# Shaping a minibinder against a GCN5 N-acetyltransferase

The target is a GCN5 N-acetyltransferase from Actinomycetes, part of an enzyme family that transfers acetyl groups from acetyl-CoA. The binder has 68 residues, with two helices and their connecting loop facing the target.

Target sequence: MATYTDFPENLATERLRLRPWLPSDAADYRALWAERDPRARHRIGADGRPTVEDMRVWLAANPLGPDPGLGLRPIERRDTGEFVGYCGLIVGQGSFDEPEIAYELAQRAHGHGYATEAGRVVVEAAARTGRRRLWATVREWNTASFRVLAKLDFYDSGRVTPDPVRGDSIWMTRVLD

Starting binder: MEDMTLEELKAELRYLLSNYFHYANDEDSPTVKDMTDEEYEEFMDEQYEEISEVKKEIKRREEEEARQ

Predicted structure:
Amino acid sequence: MATYTDFPENLATERLRLRPWLPSDAADYRALWAERDPRARHRIGADGRPTVEDMRVWLAANPLGPDPGLGLRPIERRDTGEFVGYCGLIVGQGSFDEPEIAYELAQRAHGHGYATEAGRVVVEAAARTGRRRLWATVREWNTASFRVLAKLDFYDSGRVTPDPVRGDSIWMTRVLD
Amino acid sequence: MEDMTLEELKAELRYLLSNYFHYANDEDSPTVKDMTDEEYEEFMDEQYEEISEVKKEIKRREEEEARQ
């Protein structure tokens, strides 16, 4: 059984800081859900659920995410503290040995290279845990994610999870040195 | 719920929200991946119904304590 060091709680780039979640992130985190594509299943419902308070409670209980030794990290600008989204590692549909990289930016933060910048430091940190491969599952209609993954040197593995209702998921992958 | 302390109710809320967010964040989990959108919405409403009940009881008890 392979043994890995934990994915770091904190990471930094030229412009960005990745850190543990705080209860005060709840409104920004909920706003990401509110901005999602209508085809996404994980959105704010017509009744307003989940609420900001629901997310505050959940983030307070899960500052590093629910998967021990992995997790998504909120991203903020180093100069202003402005929340821009999240990036990190999850089991997802991959495995603890070969986890998924996942990221999502606030719409206002698009167009500045932040997802790629954060993704680079996350990929480097993943390699330092001892992992040798990452995955990303991307809905076929999510062209922006494919562009980011290409810049992170992920490639189309040829594996597809069909979903005629929500769009097929394309398995992108990268070998780590 | 009448037998639970306020601390136990808050712990229950955290537990229920953890389950809710598990299904909300992992649409491909075995439990939900094959549901229609209508079935998924109903399932999530059922998960949230208990959350709503616990939240109401917590609020009721906190309001009583603030009066006392």
């Amino acid at each position: 059984m392979a043994t890995y060091t934990d994915f770091p709680e904190n990471l930094a780039t030229e412009r960005l800081r990745l850190r543990p979640w705080l209860p005060s992130d709840a409104a920004d985190y909920r706003a990401l859900w509110a901005e999602r594509d209508p085809r996404a299943r994980h959105r704010i419902g017509a009744d307003g659920r989940p609420t900001v308070e629901d997310m505050r409670v959940w983030l307070a209980a899960n500052p590093l995410g629910p998967d021990p030794g992995l997790g998504l990290r909120p991203i903020e600008r180093r100069d202003t503290g402005e929340f821009v989204g999240y990036c990190g590692l999850i089991v997802g549909q991959g495995s603890f040995d070969e986890p998924e990289i996942a990221y999502e930016l606030a719409q206002r933060a698009h167009g500045h290279g932040y997802a790629t910048e954060a993704g680079r430091v996350v990929v480097e940190a993943a390699a330092r845990t001892g992992r040798r491969r990452l995955w990303a599952t991307v809905r076929e209609w999510n062209t922006a994610s494919f562009r980011v993954l290409a810049k992170l040197d992920f490639y189309d593995s040829g594996r597809v999870t069909p979903d005629p209702v929500r769009g097929d998921s394309i398995w992108m992958t990268r070998v780590l040195d | 719920m009448e037998d639970m302390t306020l601390e136990e109710l808050k712990a229950e809320l955290r537990y229920l929200l953890s389950n809710y967010f598990h299904y909300a964040n992992d649409e491909d989990s075995p439990t939900v991946k094959d549901m229609t959108d209508e079935e998924y919405e109903e399932f999530m409403d059922e998960q949230y119904e208990e959350i709503s009940e616990v939240k109401k009881e917590i609020k009721r008890r906190e309001e009583e304590e603030a009066r006392q």

The site combines a hydrophobic patch around target W33, M55 and W58 with a polar region containing R41, R139 and R166. All structures and binding outcomes here are computed, not measured.

Each design edits the baseline, the best binder so far. Edits always belong to the binder, and because they come in groups, explanations are inferences.

## The helices and their connecting loop

Design 1 makes L17V, Y23M and N25I in helix 1. L17 rests against target D54 and V57, Y23 grazes target H42, and N25 brushes target Y29, W33, H42 and W58. Tighter or looser binding?

Prediction: Much looser. No reliable placement emerges, so there are no new contacts to interpret. Valine and isoleucine branch close to the backbone and may strain the helix.

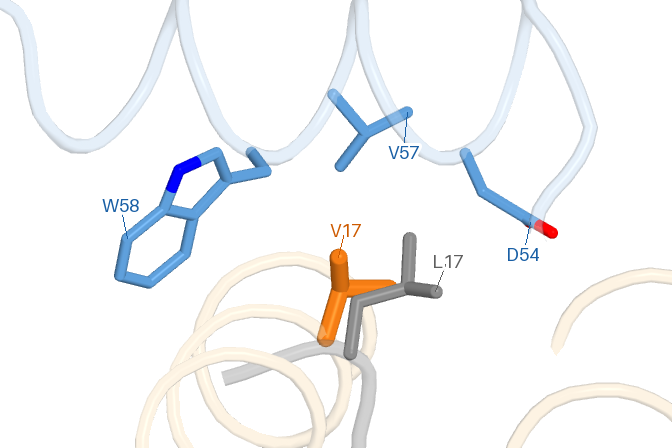
L17V beside target D54, V57 and W58, with the old side chain gray, the new one orange and target residues blue. In every panel, a dashed line is a polar contact in that particular model; the text goes by what most predictions agree on, which may be fewer bonds.

Design 2 tries F21L, E27Q and D37Y. F21 sits against target W33, P50, D54, M55 and W58. Loop residue E27 touches target R41 and H42 and pairs with R139, while D37 in helix 2 pairs with target R41 and R166. Is binding unchanged?

Prediction: No, it drops sharply. L21 keeps most of the ring's partners, but the salt bridges from positions 27 and 37 vanish. Removing two acids facing arginines is a plausible cause.

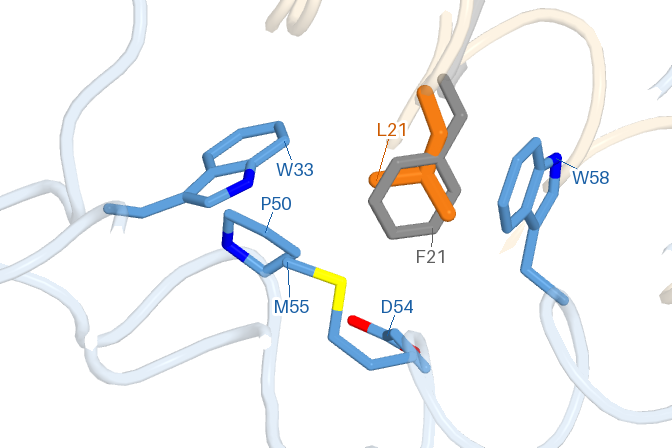
F21L among target W33, P50, D54, M55 and W58.

Suppose design 3 swaps in V32I, K33A and K55W. In the loop, V32 and K33 form backbone hydrogen bonds to target R41 and R166, respectively. K55 in helix 2 pairs with target D54. Would that be an upgrade?

Prediction: Yes, an upgrade, and the new baseline. I32 keeps its bond, A33 makes only glancing contact, and W55 lies against target V57. The binder shifts, moving L17 onto target W58 and S18 onto P66. A broad nonpolar contact may serve better here than an exposed salt bridge.

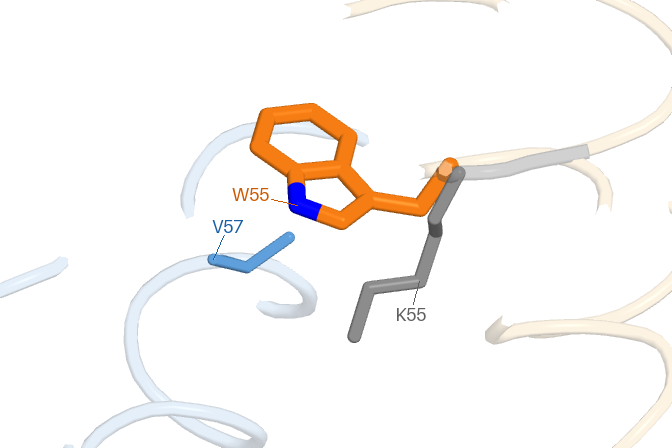
K55W beside target V57, with the old binder overlaid on the new pose.

## Along helix 1

Design 4 combines L13F, A24P and D28S. L13 touches target A61. A24 nestles against target W33 and H42, its backbone bonding to R36. Loop residue D28 pairs with target R139 and hydrogen-bonds to S169. Do these edits favour or disfavour binding?

Prediction: They strongly disfavour it. F13 adds target V57, but P24 touches only target R36 and S28 has no lasting partner. The binder moves, and N25 loses hydrogen bonds to target W33 and R36. Proline, lacking a backbone NH, may distort the helix.

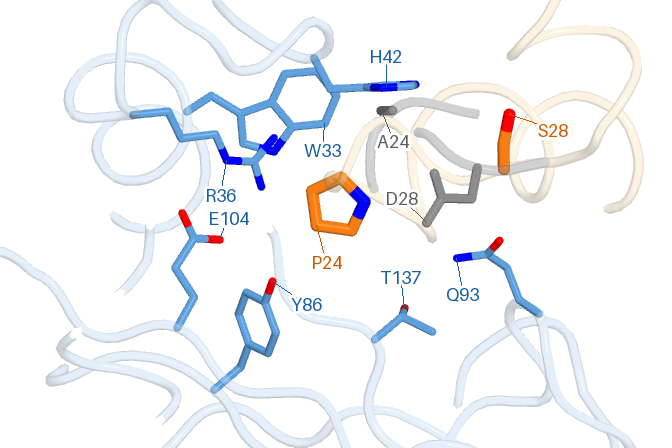
A24P and D28S, with target residues including W33, R36, H42 and Q93.

Design 5 makes L17Y and F21E. L17 leans on target W58, and F21 on target Y29, W33, M55 and W58. The claim is that these edits impair recognition. True?

Prediction: True, severely. The model finds no convincing pose. Burying glutamate's charge in a hydrophobic pocket is probably costly, though tyrosine may contribute.

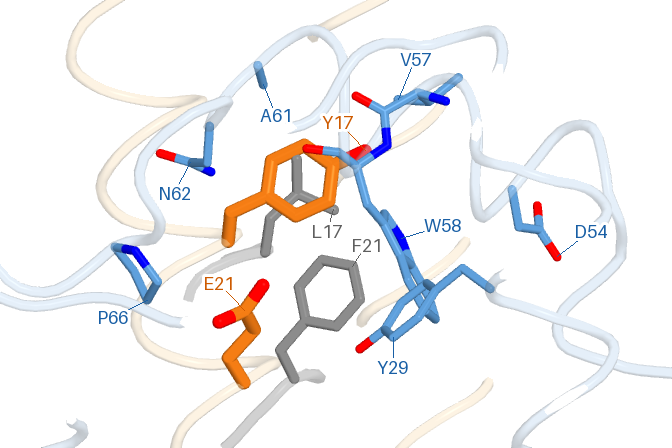
L17Y and F21E near target Y29, V57 and W58.

Design 6 pairs A24P with A33L. A24 contacts target W33, R36 and H42, while the loop's A33 skims target R41 and R166. Could these give a tighter hold?

Prediction: No, a far looser hold. The binder shifts, P24 lands on target L72 and I90, and L33 just reaches target Q93. Y20 leaves target W33 and H42. Both proline designs displace the binder, suggesting that this backbone geometry matters.

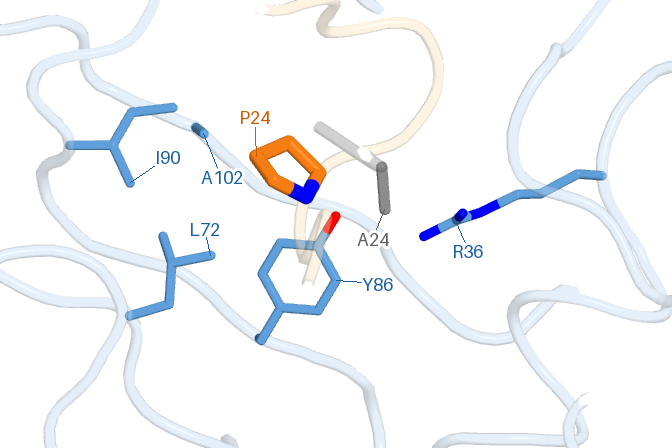
A24P near target R36, L72 and I90, with the old binder overlaid on the new pose.

Design 7 brings S18A, H22R and, in helix 2, S52A. S18 hydrogen-bonds to target N62 and touches P66, H22 grazes target Q93, and S52 has no regular partner. Tighter or looser?

Prediction: Tighter, and this becomes the baseline. A18 keeps target P66 but loses the hydrogen bond, R22 lightly meets target P66 and D67, and A52 stays clear. The contacts explain little, though alanine's preference for helices may help.

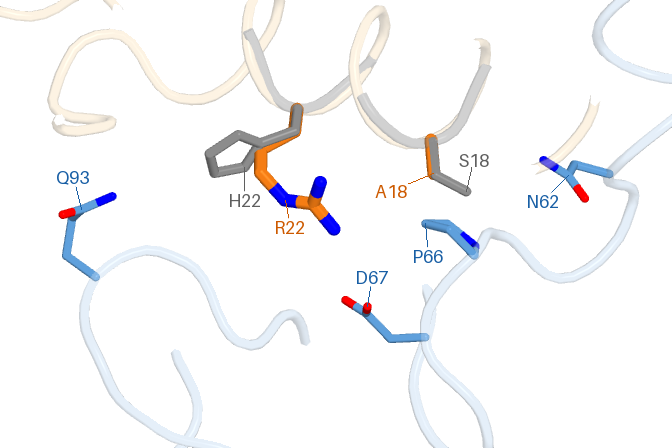
S18A and H22R beside target N62, P66, D67 and Q93.

## Helix 2 and the loop

Design 8 makes R22F and W55K. R22 brushes target P66 and D67, and W55 covers target V57. Does binding stay unchanged?

Prediction: No, it falls steeply. F22 finds no stable contact, and K55 pairs with target D54 again. L17 returns from target W58 to D54 and V57, echoing the starting pose. This reversal suggests that W55 helps set the binder's position, although R22F clouds the comparison.

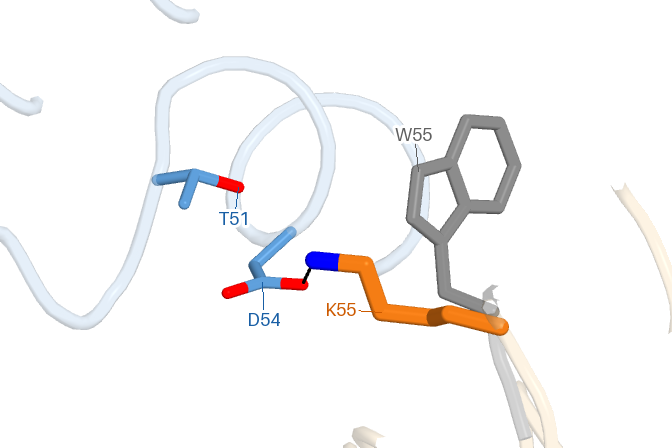
W55K near target T51 and D54, with the old binder overlaid on the new pose.

Suppose design 9 puts D26Q, E27D and M35K in the loop. D26 hydrogen-bonds to target Q93, E27 contacts target A40 and R41 and pairs with R139, and M35's backbone bonds to target R41. An upgrade?

Prediction: No, more of a wash, so the baseline stays. Q26 touches target I90, K35 keeps the backbone bond, and D27 still pairs with target R139, although D28 no longer does. Retaining an acid at 27 may be enough.

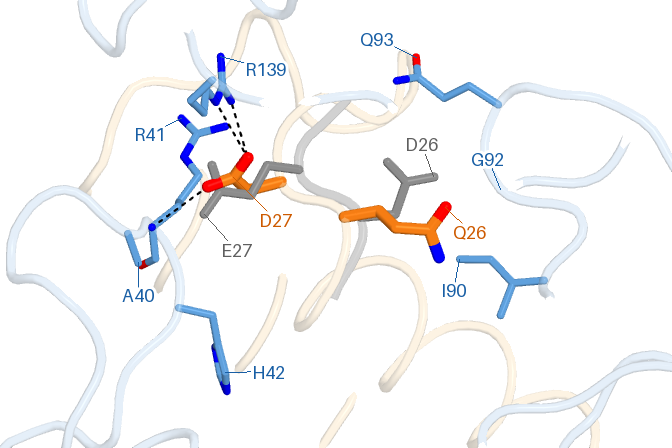
E27D and D26Q, with target residues including R41, I90, Q93 and R139.

## Around the target's tryptophans

Design 10 tries Y20L, N25Y and Y40F. Y20 lies against target W33, H42 and W58. N25 hydrogen-bonds to target Y29, W33 and R36. Y40, in helix 2, touches target R41 and hydrogen-bonds to H42. Is binding favoured or disfavoured?

Prediction: Heavily disfavoured. L20 retains only target W58, F40 loses its hydrogen bond, and Y25 reaches target L72, Y86 and I90 instead. F21 also leaves target Y29 and W33. The new contacts apparently cannot replace the fit around that tryptophan.

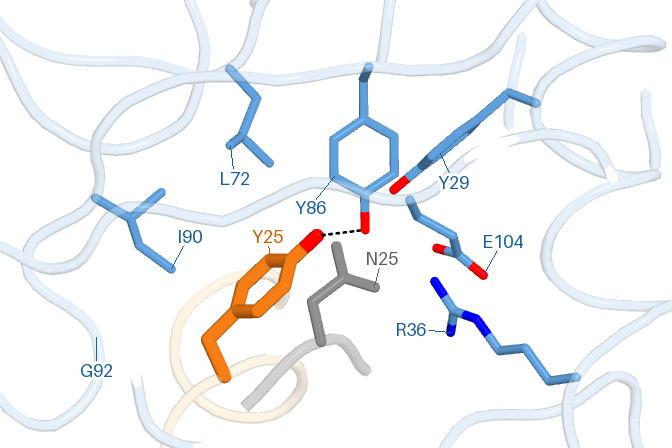
N25Y among target residues including Y29, R36, L72, Y86 and I90.

Design 11 makes L13I, F21N and D28E. L13 grazes target A61, F21 fills the pocket of target Y29, W33, M55 and W58, and D28 engages target Q93, R139 and S169. Is it true that recognition suffers?

Prediction: True, it suffers greatly. No dependable pose results. Small, polar asparagine seems a poor substitute for the buried ring, but the other edits are not cleared.

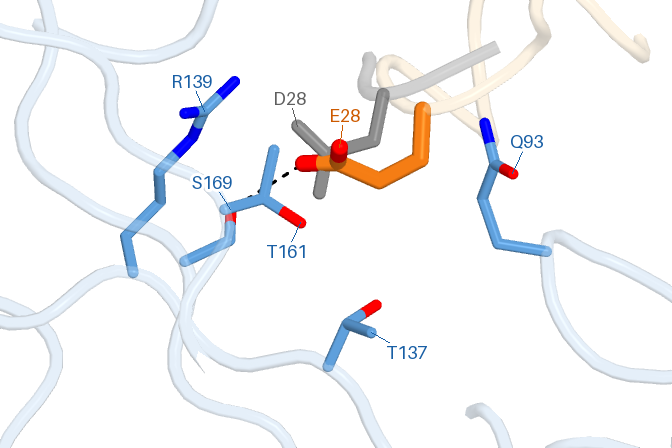
D28E near target Q93, R139, T161 and S169.

Design 12 combines L17Y and I51V. L17 in helix 1 and I51 in helix 2 both press on target W58. Could the pair tighten the hold?

Prediction: No, it loosens considerably. Y17 touches target V57 and W58 and hydrogen-bonds to D54, but the shorter V51 loses contact. Y20 comes off target W33 and H42. The bulkier ring at 17 may disturb its neighbours' fit.

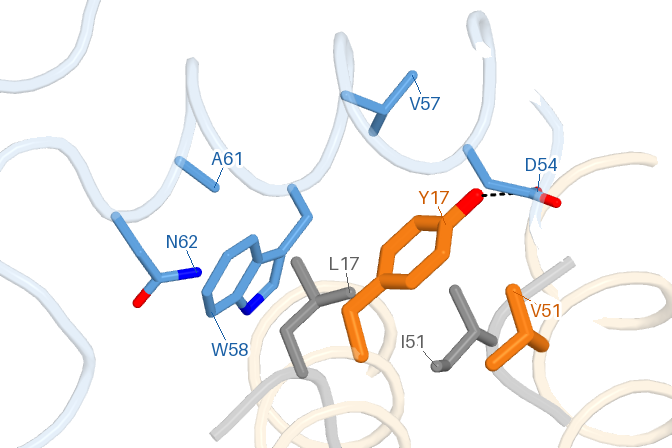
L17Y and I51V around target D54, V57 and W58.

## Where helix 1 meets the loop

Design 13 makes N25L and A33K. N25 hydrogen-bonds to target Y29, W33 and R36, and A33's backbone now bonds to target R166. Tighter or looser?

Prediction: Far looser. L25 only skims target R36, L72 and Y86, and K33 has no consistent partner. Leucine is near asparagine's size but lacks its amide, so the lost hydrogen bonds are a likely cause.

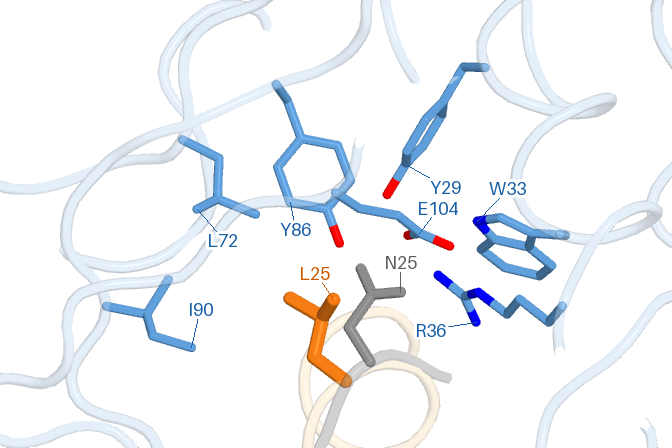
N25L among target residues including Y29, W33, R36 and L72.

Design 14 introduces L17I and S29H. L17 rests on target W58, and the loop's S29 brushes target Q93. Is binding left unchanged?

Prediction: No, it goes up, giving a new baseline. Both new residues keep the same partners. Elsewhere, Y20 gains target P50, and R22 hydrogen-bonds to the backbone of target P66. Isoleucine may seat the helix better, so branching alone is unlikely to explain design 1.

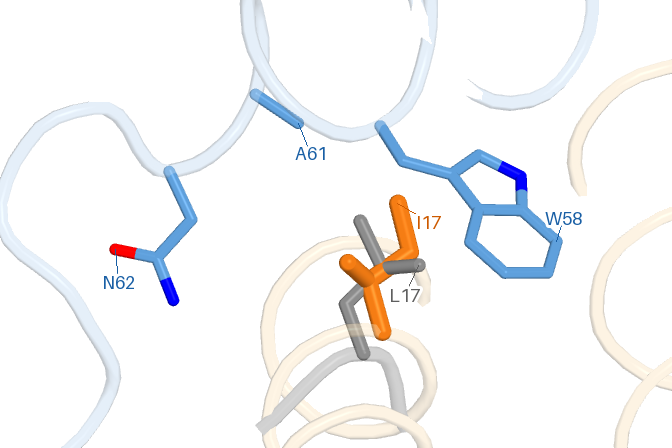
L17I beside target W58, A61 and N62.

Suppose design 15 swaps in Y20W, E27K and Y40R. Y20 contacts target W33, H42, P50 and W58. E27 engages target A40, R41 and R139, and Y40 meets target R41 and H42. Would binding get an upgrade?

Prediction: No, a major downgrade, with no trustworthy pose. Two added positive charges probably repel the target's arginines, and tryptophan may crowd position 20.

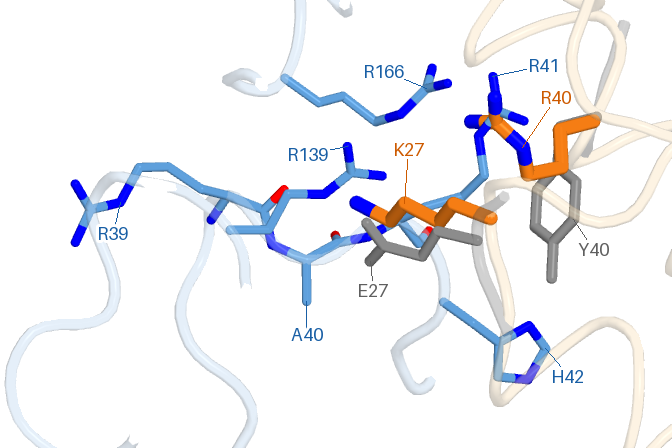
E27K and Y40R near target R41, H42, R139 and R166, with the variant overlaid on the earlier pose.

## What the target wants

The best binder is design 14, carrying L17I, S18A, H22R, S29H, V32I, K33A, S52A and K55W. It is predicted to bind far better than the start, with a confidently modelled interface.

Final binder: MEDMTLEELKAELRYLIANYFRYANDEDHPTIADMTDEEYEEFMDEQYEEIAEVWKEIKRREEEEARQ

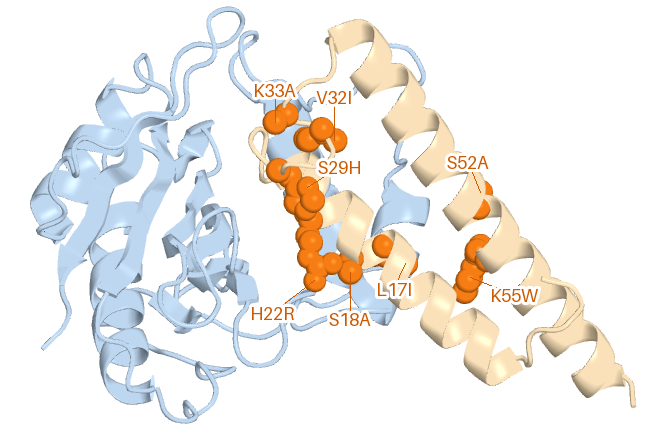
The final complex, with the target pale blue, the binder pale orange and side chains changed from the start as orange spheres.

The predictions favour a closely fitted hydrophobic core: binder Y20 and F21 against target W33 and W58, medium aliphatic side chains at 17 and 51 against W58, and binder W55 over target V57. Binder Y48 adds packing and a hydrogen bond to target D54.

Helix 1 appears to need a small alanine at 24 and asparagine's hydrogen bonds at 25, while binder R22 reaches target P66 and D67. Facing target R41, R139 and R166, the predictions favour acids at binder positions 27, 28 and 37, supported by loop backbone bonds and the binder's Y40 on target H42.

They argue against proline at 24, tyrosine at 17, smaller or polar residues at 21, hydrophobic replacements at 25, and positive charge at 27 or 40. Since no edit was tried alone, these preferences remain inferences.